User: A lone tryptophan marks a binding site on the MPN domain of human COP9 signalosome complex subunit 6. How does this 67-residue minibinder meet that site?

Target: VALHPLVILNISDHWIRMRSQEGRPVQVIGALIGKQEGRNIEVMNSFELLSHTVEEKIIIDKEYYYTKEEQFKQVFKELEFLGWYTTGGPPDPSDIHVHKQVCEIIESPLFLKLNPMTKHTDLPVSVFESVIDI

Starting binder: QHERERNGEASVPELRRRLERMLRILRRARLRRVSRLRSEEDKEIMRRIYRLVVRWFTRDFERKINQ

In silico complex, binder last:
């Protein structure tokens, strides 16, 4: 999997804006888009998703997703939905719940998790995992 | 990985050109994105992330030329 560095900056912008709006760090969620040719996966761009927390579970707004995905297809006809991203610490069980929701949209989505709170670690993707789950 | 053997795409001069282009793109993105942020705390967070992204991407380049 090849990850374009601008995607990491997009995710970071999303996280910073939501942190500023909410007054504290919050988990953000979005879509990864790019190209897949056989086993070669290239994550080239991203767009933000809308979600709600219901009873401590994160629910993706699928109507918003389909609206944004339609707009995305008009601009980037050759890029496709590859998976999703979120922010926070190490992957945890709540990420599985969200991942299952993404699986309702596409088969075998990628999963990327970025920890923007790292102090002086070497990598902003110190916990980046590409997960293909059925 | 197999791309270096099959296509010759991963030659050192080609990898260097790709690195330099991406670094210019990232530098311009940093300047634009930092300028849009309202607080100095937000700006510093973005600057730190930018530095880590550049380090990560540069290390990826170094791995490719040493293989």
């Amino acid at each position: 999997v090849a990850l374009h560095p601008l995607v990491i900056l997009n995710i970071s912008d999303h996280w910073i804006r939501m942190r500023s709006q909410e007054g504290r760090p919050v988990q953000v969620i979005g879509a990864l888009i790019g190209k897949q040719e056989g086993r070669n996966i290239e994550v080239m761009n991203s767009f933000e998703l809308l979600s709600h927390t219901v009873e401590e579970k994160i629910i993706i707004d699928k109507e918003y997703y389909y609206t944004k995905e339609e707009q995305f297809k008009q601009v980037f006809k050759e890029l496709e939905f590859l998976g999703w991203y979120t922010t926070g610490g190490p992957p945890d069980p709540s990420d599985i719940h969200v991942h299952k929701q993404v699986c309702e949209i596409i088969e075998s989505p990628l999963f990327l998790k970025l920890n923007p709170m790292t102090k002086h670690t070497d990598l902003p993707v110190s916990v980046f995992e590409s997960v293909i789950d059925i | 990985q197999h791309e270096r053997e099959r296509n010759g795409e991963a030659s050192v001069p080609e990898l260097r050109r790709r690195l330099e282009r991406m670094l210019r793109i990232l530098r311009r993105a940093r300047l634009r994105r930092v300028s849009r942020l309202r607080s100095e705390e937000d700006k510093e967070i973005m600057r730190r992330i930018y530095r880590l992204v550049v380090r990560w991407f540069t290390r990826d380049f170094e791995r490719k030329i040493n293989q």

Expert: Mainly through two helices. Binder Ile45 lies against target Trp15 and Ile16, while binder Met22, Leu26, Val53, Trp56 and Phe57 gather around target Pro5. Salt bridges reach target Asp13, Arg19 and Asp122. All structures and binding effects here are computed, not measured, and may be mistaken. Each variant mutates the parent sequence, meaning the best binder so far.

User: What happens with phenylalanine in place of Arg48 and leucine in place of Trp56?

Expert: Predicted affinity falls sharply. In the parent, Arg48 hydrogen-bonds to the backbone of target Thr118, and Trp56 rests on target Leu3, Pro5, Ile8 and Val125. The variant cannot be placed reliably, so its contacts are unknown and neither mutation can be singled out.

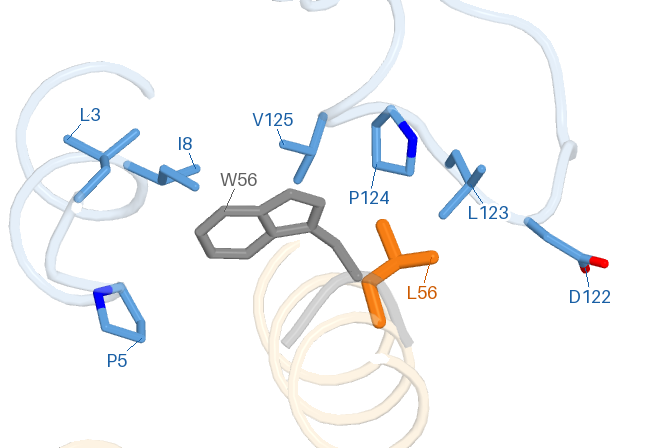
Leucine (orange, new) in place of Trp56 (gray, old), with target Leu3, Pro5, Ile8 and Val125 in blue. These views use one predicted model apiece and draw its polar contacts as dashes; only those that persist from model to model count as bonds in the text.

User: And arginine in place of Met46, with tryptophan in place of Phe57?

Expert: This variant is much less likely to bind, by the model. Met46 normally fits against target Ser12, Asp13 and Ile16, and Phe57 against target Pro5. Added charge or bulk may disturb that fit, but no dependable complex emerges to show it.

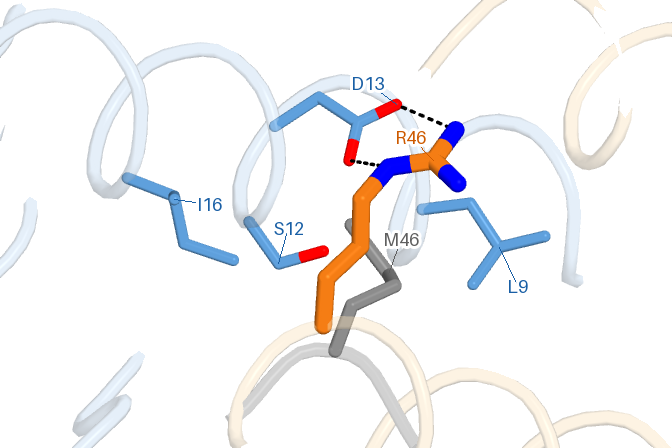
Arginine in place of Met46, with target Ser12, Asp13 and Ile16.

User: What about serine in place of Ile49 and isoleucine in place of Trp56?

Expert: The pair is predicted to be very damaging. Ile49 covers target Ser12 in the parent, and Trp56 covers the patch around target Pro5. Shrinking both may remove too much nonpolar surface, though the variant's position is too uncertain to tell.

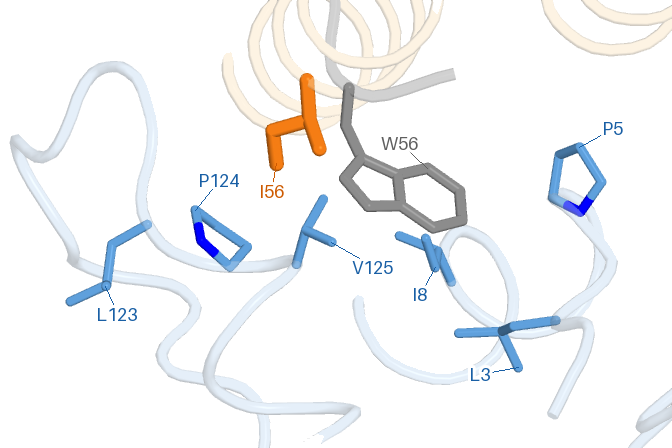
Isoleucine in place of Trp56, with target Leu3, Pro5 and Ile8.

User: Threonine in place of His2 and valine in place of Ile25?

Expert: Predicted affinity hardly moves, and the parent sequence stays. Position 2 has no lasting contact either way, and valine still reaches target Leu6. Elsewhere, binder Arg33 loses its salt bridge to target Asp13, while binder Val53 picks up target Leu123.

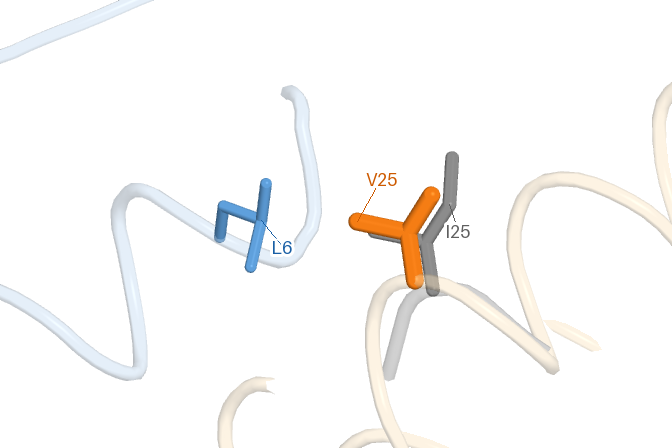
Valine in place of Ile25, with target Leu6.

User: How about asparagine in place of Leu52, phenylalanine in place of Trp56 and histidine in place of Arg59?

Expert: They are predicted to be tolerated, with no gain, so they are not kept. The binder shifts. Leu52's contacts with target Thr121, Asp122 and Leu123 give way to asparagine touching target Pro124 and hydrogen-bonding to the Thr118 backbone. Phe56 retains target Leu3 and Val125, and His59 trades a salt bridge with target Asp122 for contact with Leu123. Gains may offset losses.

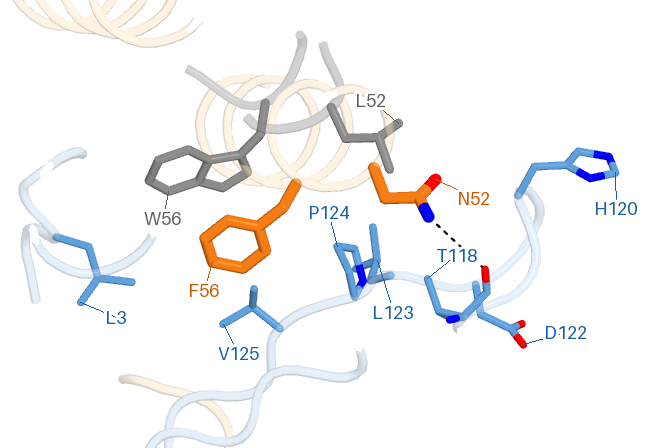
Phenylalanine in place of Trp56 and asparagine in place of Leu52, with target Leu3, Thr118, Pro124 and Val125.

User: Threonine in place of Leu37, tyrosine in place of Glu41 and phenylalanine in place of Val53?

Expert: Predicted affinity decreases greatly, and no trustworthy arrangement is found. In the parent, Leu37 touches target Ile16, Glu41 pairs with target Arg19, and Val53 nestles among target Pro5, Ile8 and Leu9. A ring might overcrowd valine's space, but any of the three could be responsible.

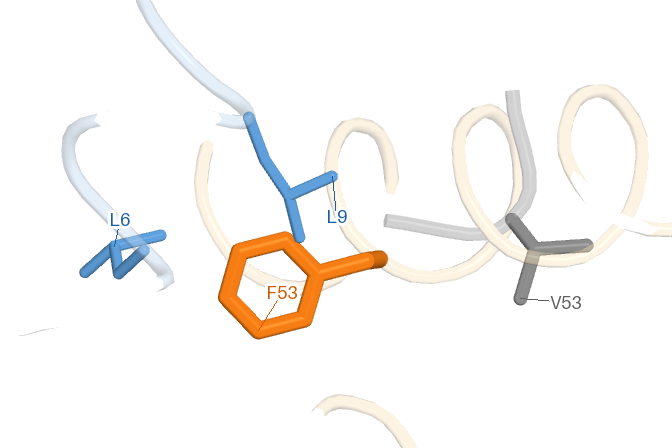
Phenylalanine in place of Val53, with target Leu6 and Leu9 and the old binder overlaid on the new pose.

User: What comes of glutamine in place of His2 and valine in place of Asp42?

Expert: By the model, the variant is less likely to bind. Position 2 remains unengaged. Valine keeps Asp42's contact with target Ile16 but cannot form its salt bridge to target Arg19, a plausible cause of the decline.

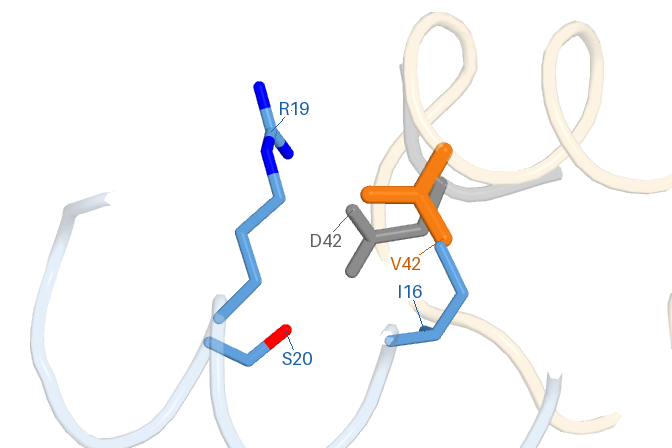
Valine in place of Asp42, with target Ile16, Arg19 and Ser20.

User: And isoleucine in place of Glu9, with tyrosine in place of Leu37?

Expert: Predicted affinity rises sharply, and this becomes the parent sequence. From its loop, Tyr37 keeps leucine's contact with target Ile16 and adds a hydrogen bond to target Asp13. A ring bearing a hydroxyl suits such neighbouring nonpolar and acidic residues. Strand position 9 has no stable contact before or after, and binder Arg33 lets go of target Leu9. Since the mutations come together, neither earns the credit alone.

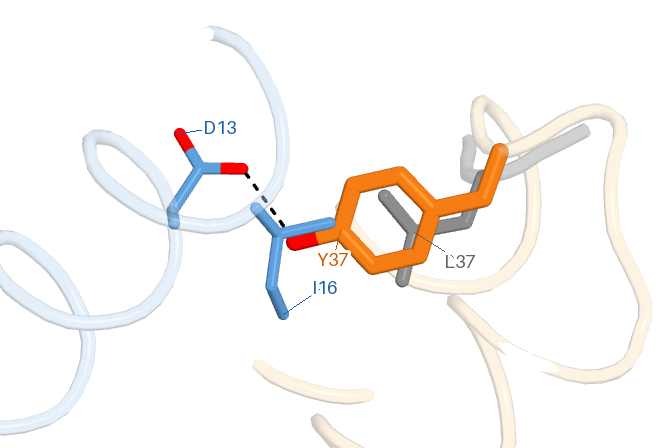
Tyrosine in place of Leu37, with target Asp13 and Ile16.

User: Tyrosine in place of Ser11 and methionine in place of Arg33?

Expert: Predicted affinity is about level, so the parent stands. Loop position 11 stays unengaged. Arg33's hydrogen bond to target Asn10 and salt bridge to Asp13 are replaced by methionine lying along target Leu9, Asn10 and Asp13, apparently an even exchange.

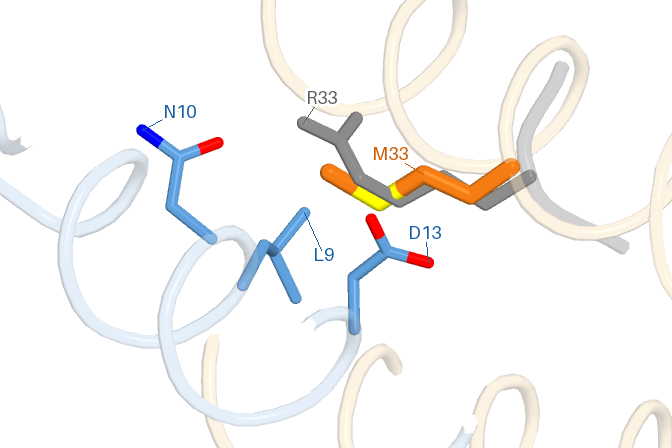
Methionine in place of Arg33, with target Leu9, Asn10 and Asp13.

User: What if phenylalanine in place of Glu3 accompanies tyrosine in place of Ser11?

Expert: That combination is predicted to be damaging. Both positions gain partners as the binder shifts: Phe3 meets a patch including target Ile96, Phe111 and Phe128, and Tyr11 meets target Ala2, Leu3, His4 and Glu42. However, binder Arg48, Trp56 and Arg59 lose target Thr118, Pro5 and Asp122, respectively, which may outweigh the additions.

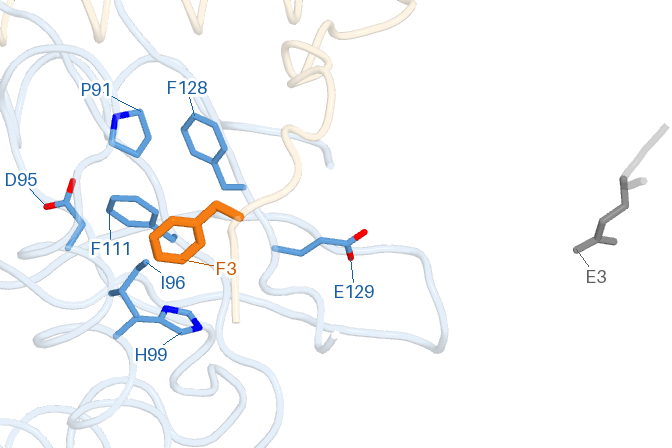
Phenylalanine in place of Glu3, with target Ile96, His99, Phe111 and Phe128 and the old binder overlaid on the new pose.

User: Tyrosine in place of Arg48 and isoleucine in place of Trp56?

Expert: The model finds this about as likely to bind as the parent, which is retained. Tyr48 hydrogen-bonds to the target backbone at His120 and Thr121, where arginine uses Pro116 and Thr118. Ile56 holds none of tryptophan's contacts, but binder Phe57 gains target Leu3 and His4, perhaps compensating. Trp56 thus seems replaceable in some settings.

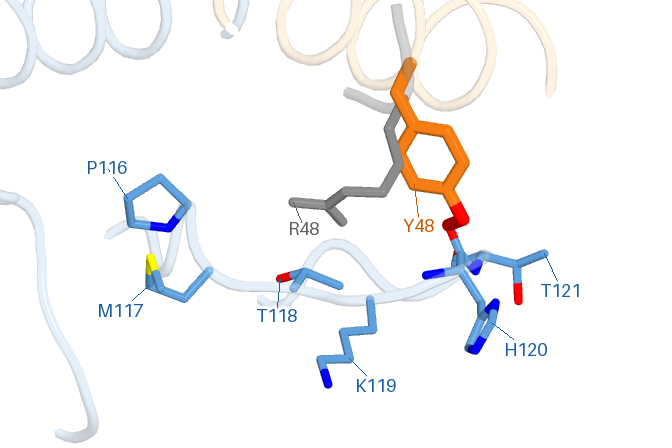
Tyrosine in place of Arg48, with target Pro116, Thr118, His120 and Thr121.

User: How does phenylalanine in place of Leu26 fare with glutamine in place of Glu41?

Expert: There is a large fall in predicted affinity. Phe26 keeps target Pro5 and Leu9 but loses Leu6, and binder Trp56 comes away from target Pro5. Gln41 offers target Arg19 a hydrogen bond instead of a salt bridge. Disturbed packing and the missing charge could both contribute.

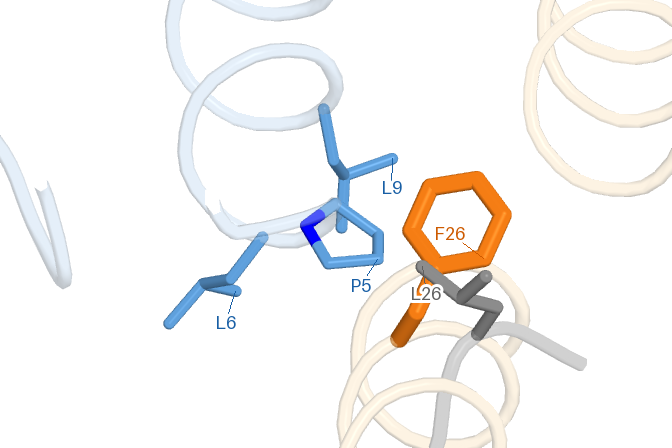
Phenylalanine in place of Leu26, with target Pro5, Leu6 and Leu9.

User: Arginine in place of Met46 and tryptophan in place of Tyr50?

Expert: Binding is far less likely, by the model, and the variant has no well-defined placement. The parent's Met46 sits against target Ser12, Asp13 and Ile16, with Tyr50 a turn along on target Leu9. Larger side chains may fit poorly against this target helix.

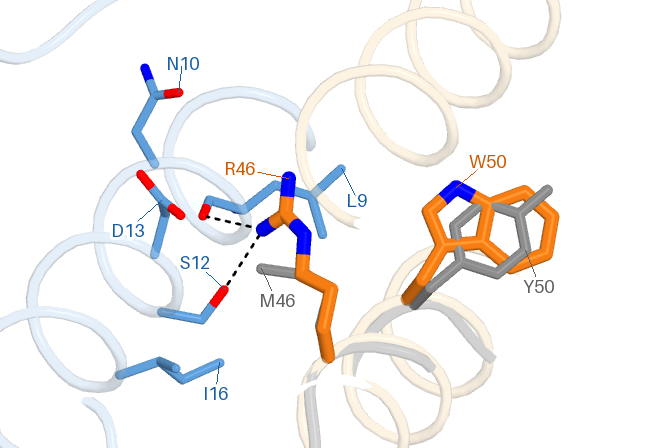
Arginine in place of Met46 and tryptophan in place of Tyr50, with target Leu9, Ser12, Asp13 and Ile16.

User: What about isoleucine in place of Arg30, valine in place of Met46 and lysine in place of Arg59?

Expert: These are predicted to be severely damaging. In the parent, Arg30 only grazes target Leu9 and Arg59 pairs with target Asp122; the new contacts cannot be established. Every variant lacking Met46 fares badly, suggesting that its flexible, uncharged chain matters, although it never changes alone.

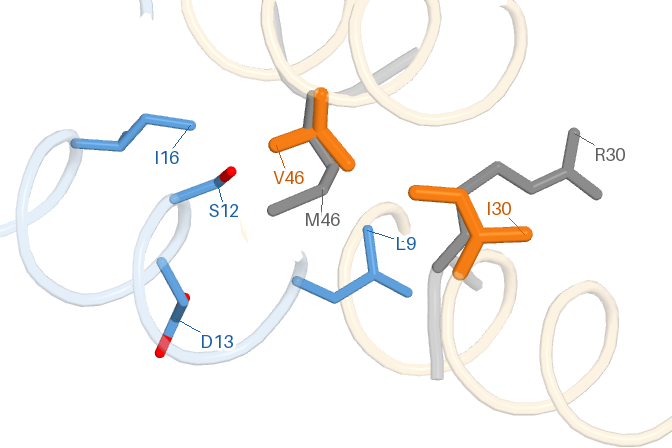
Valine in place of Met46 and isoleucine in place of Arg30, with target Leu9, Ser12, Asp13 and Ile16.

User: Serine in place of Asn7, methionine in place of Arg33 and leucine in place of Tyr37?

Expert: Predicted affinity is essentially unchanged, and nothing is carried forward. Position 7 stays unengaged, and Met33 again substitutes packing for polar bonds. Leu37 keeps target Ile16 but loses the hydrogen bond to target Asp13, which now pairs with binder Arg36. Binder Glu41 also loses its bridge to target Arg19. Tyr37 therefore looks dispensable here, possibly because Arg36 stands in.

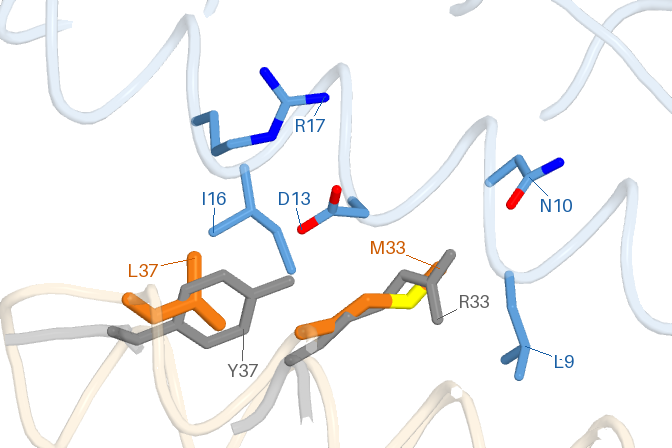
Methionine in place of Arg33 and leucine in place of Tyr37, with target Leu9, Asp13 and Ile16.

User: Leucine in place of both Phe57 and Glu62?

Expert: The pair is predicted to be tolerated but no better, leaving the parent as it is. Leu57 touches target Pro5 as phenylalanine does, so a ring seems unnecessary. Neither residue at position 62 engages the target.

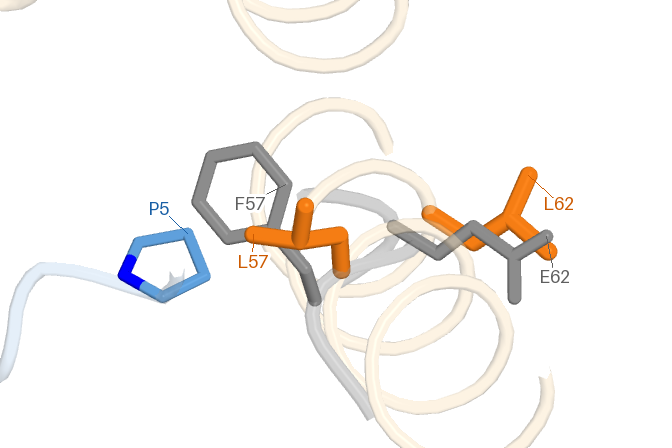
Leucine in place of Phe57 and of Glu62, with target Pro5.

User: And phenylalanine in place of Glu3, with methionine in place of Arg33?

Expert: Predicted affinity increases slightly, making this the parent sequence. Phe3, like the glutamate, has no persistent contact. Met33 gives up arginine's polar bonds and lies against target Leu9 and Asp13, while binder Arg48 gains a hydrogen bond to the backbone of target Lys119. These contacts do not clearly explain the small gain.

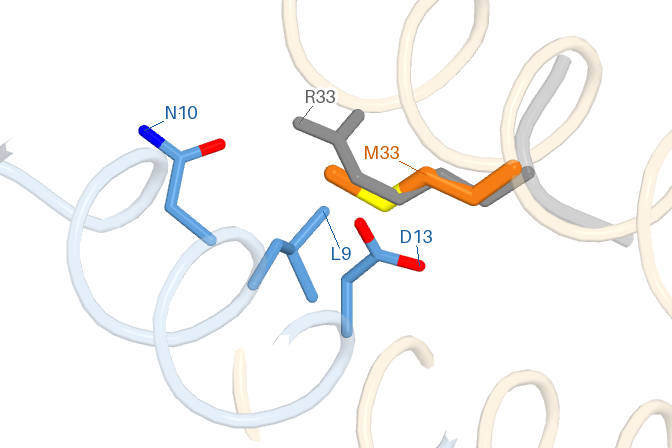
Methionine in place of Arg33, with target Leu9, Asn10 and Asp13.

User: Proline in place of Asn7, leucine in place of Gly8 and tyrosine in place of Ser11?

Expert: Together they are predicted to be advantageous, and all three join the parent sequence. None of the old residues holds the target steadily. Now Pro7 and Tyr11 make backbone hydrogen bonds with target Val1 and Leu3, respectively. Leu8 settles among target Val1, Leu3, Val125 and Val127, and the tyrosine lies against target His4 and Glu42. Binder His2 also bonds to target Val131 and Asp133. Proline's rigidity and leucine's nonpolar bulk may help seat this segment along the target's strands; Tyr11 brings no gain in its earlier combinations.

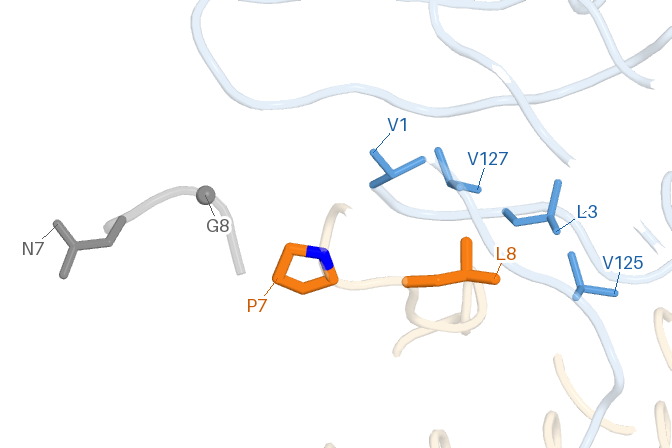
Leucine in place of Gly8 and proline in place of Asn7, with target Val1, Leu3, Val125 and Val127 and the old binder overlaid on the new pose.

User: Leucine in place of Arg4, aspartate in place of Glu5 and threonine in place of Tyr11?

Expert: Predicted affinity decreases. Arg4's backbone hydrogen bond and salt bridge with target Glu129 disappear, as do Glu5's contacts with target Ser126 and Phe128. The binder shifts, bringing Leu4 and Asp5 against target Ala2, and Thr11 retains none of tyrosine's contacts. Lost strand pairing is a likely cause, though no single mutation is isolated.

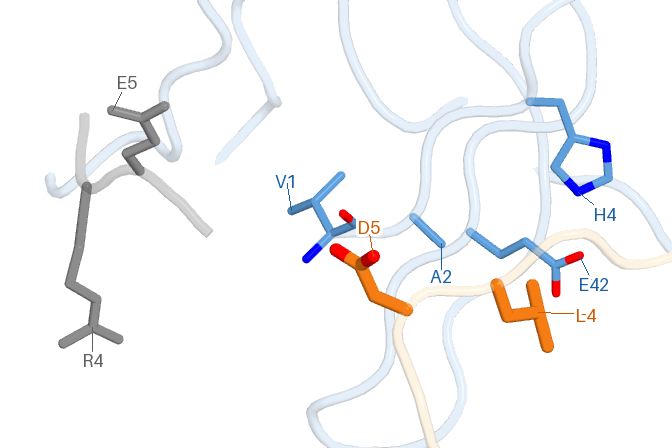
Leucine in place of Arg4 and aspartate in place of Glu5, with target Ala2 and Glu42 and the old binder overlaid on the new pose.

User: Which design is best overall, and what does this target want?

Expert: The best carries Phe3, Pro7, Leu8, Ile9, Tyr11, Met33 and Tyr37. Its interface is confidently modelled, and its predicted affinity is far above that of the start.

Final binder: QHFRERPLIAYVPELRRRLERMLRILRRARLRMVSRYRSEEDKEIMRRIYRLVVRWFTRDFERKINQ

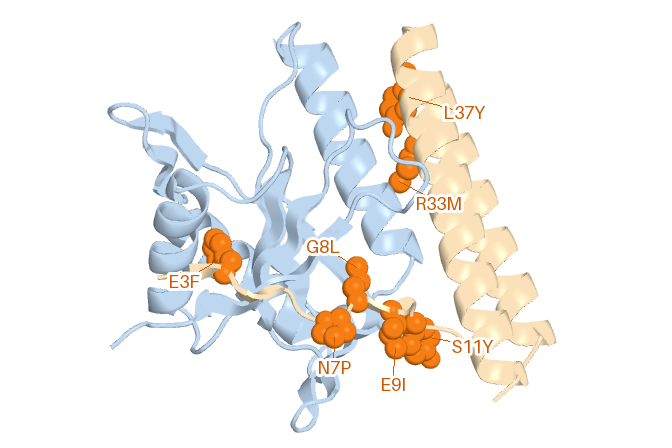
The whole final complex, with the target pale blue, the binder pale orange and side chains that differ from the start as orange spheres.

The predictions favor a binder that covers both the target's helix and its strands. Along the helix, they favor nonpolar binder residues: Leu26 and Val53 at target Pro5, and Ile45, Met46 and Ile49 across target Ser12, Trp15 and Ile16. Acidic binder residues at 41 and 42 complement target Arg19, and a hydrogen-bond donor such as binder Tyr37 suits target Asp13.

Along the strands, they favor backbone pairing with target Val1, Leu3, Glu129 and Val131, including bonds from binder Arg4 and Ile9. Hydrophobic side chains accompany it, with binder Phe3 against target Ile96, Phe111 and Phe128, and binder Leu8 among the target's valines.

Binder positions 25, 33 and 57 allow some latitude, as does 56 in certain combinations. Bearing in mind that no mutation appears alone, the predictions argue against replacing binder Met46 or Arg4, enlarging Leu26 or Val53, making Ile49 small and polar, or neutralizing the acids that face target Arg19.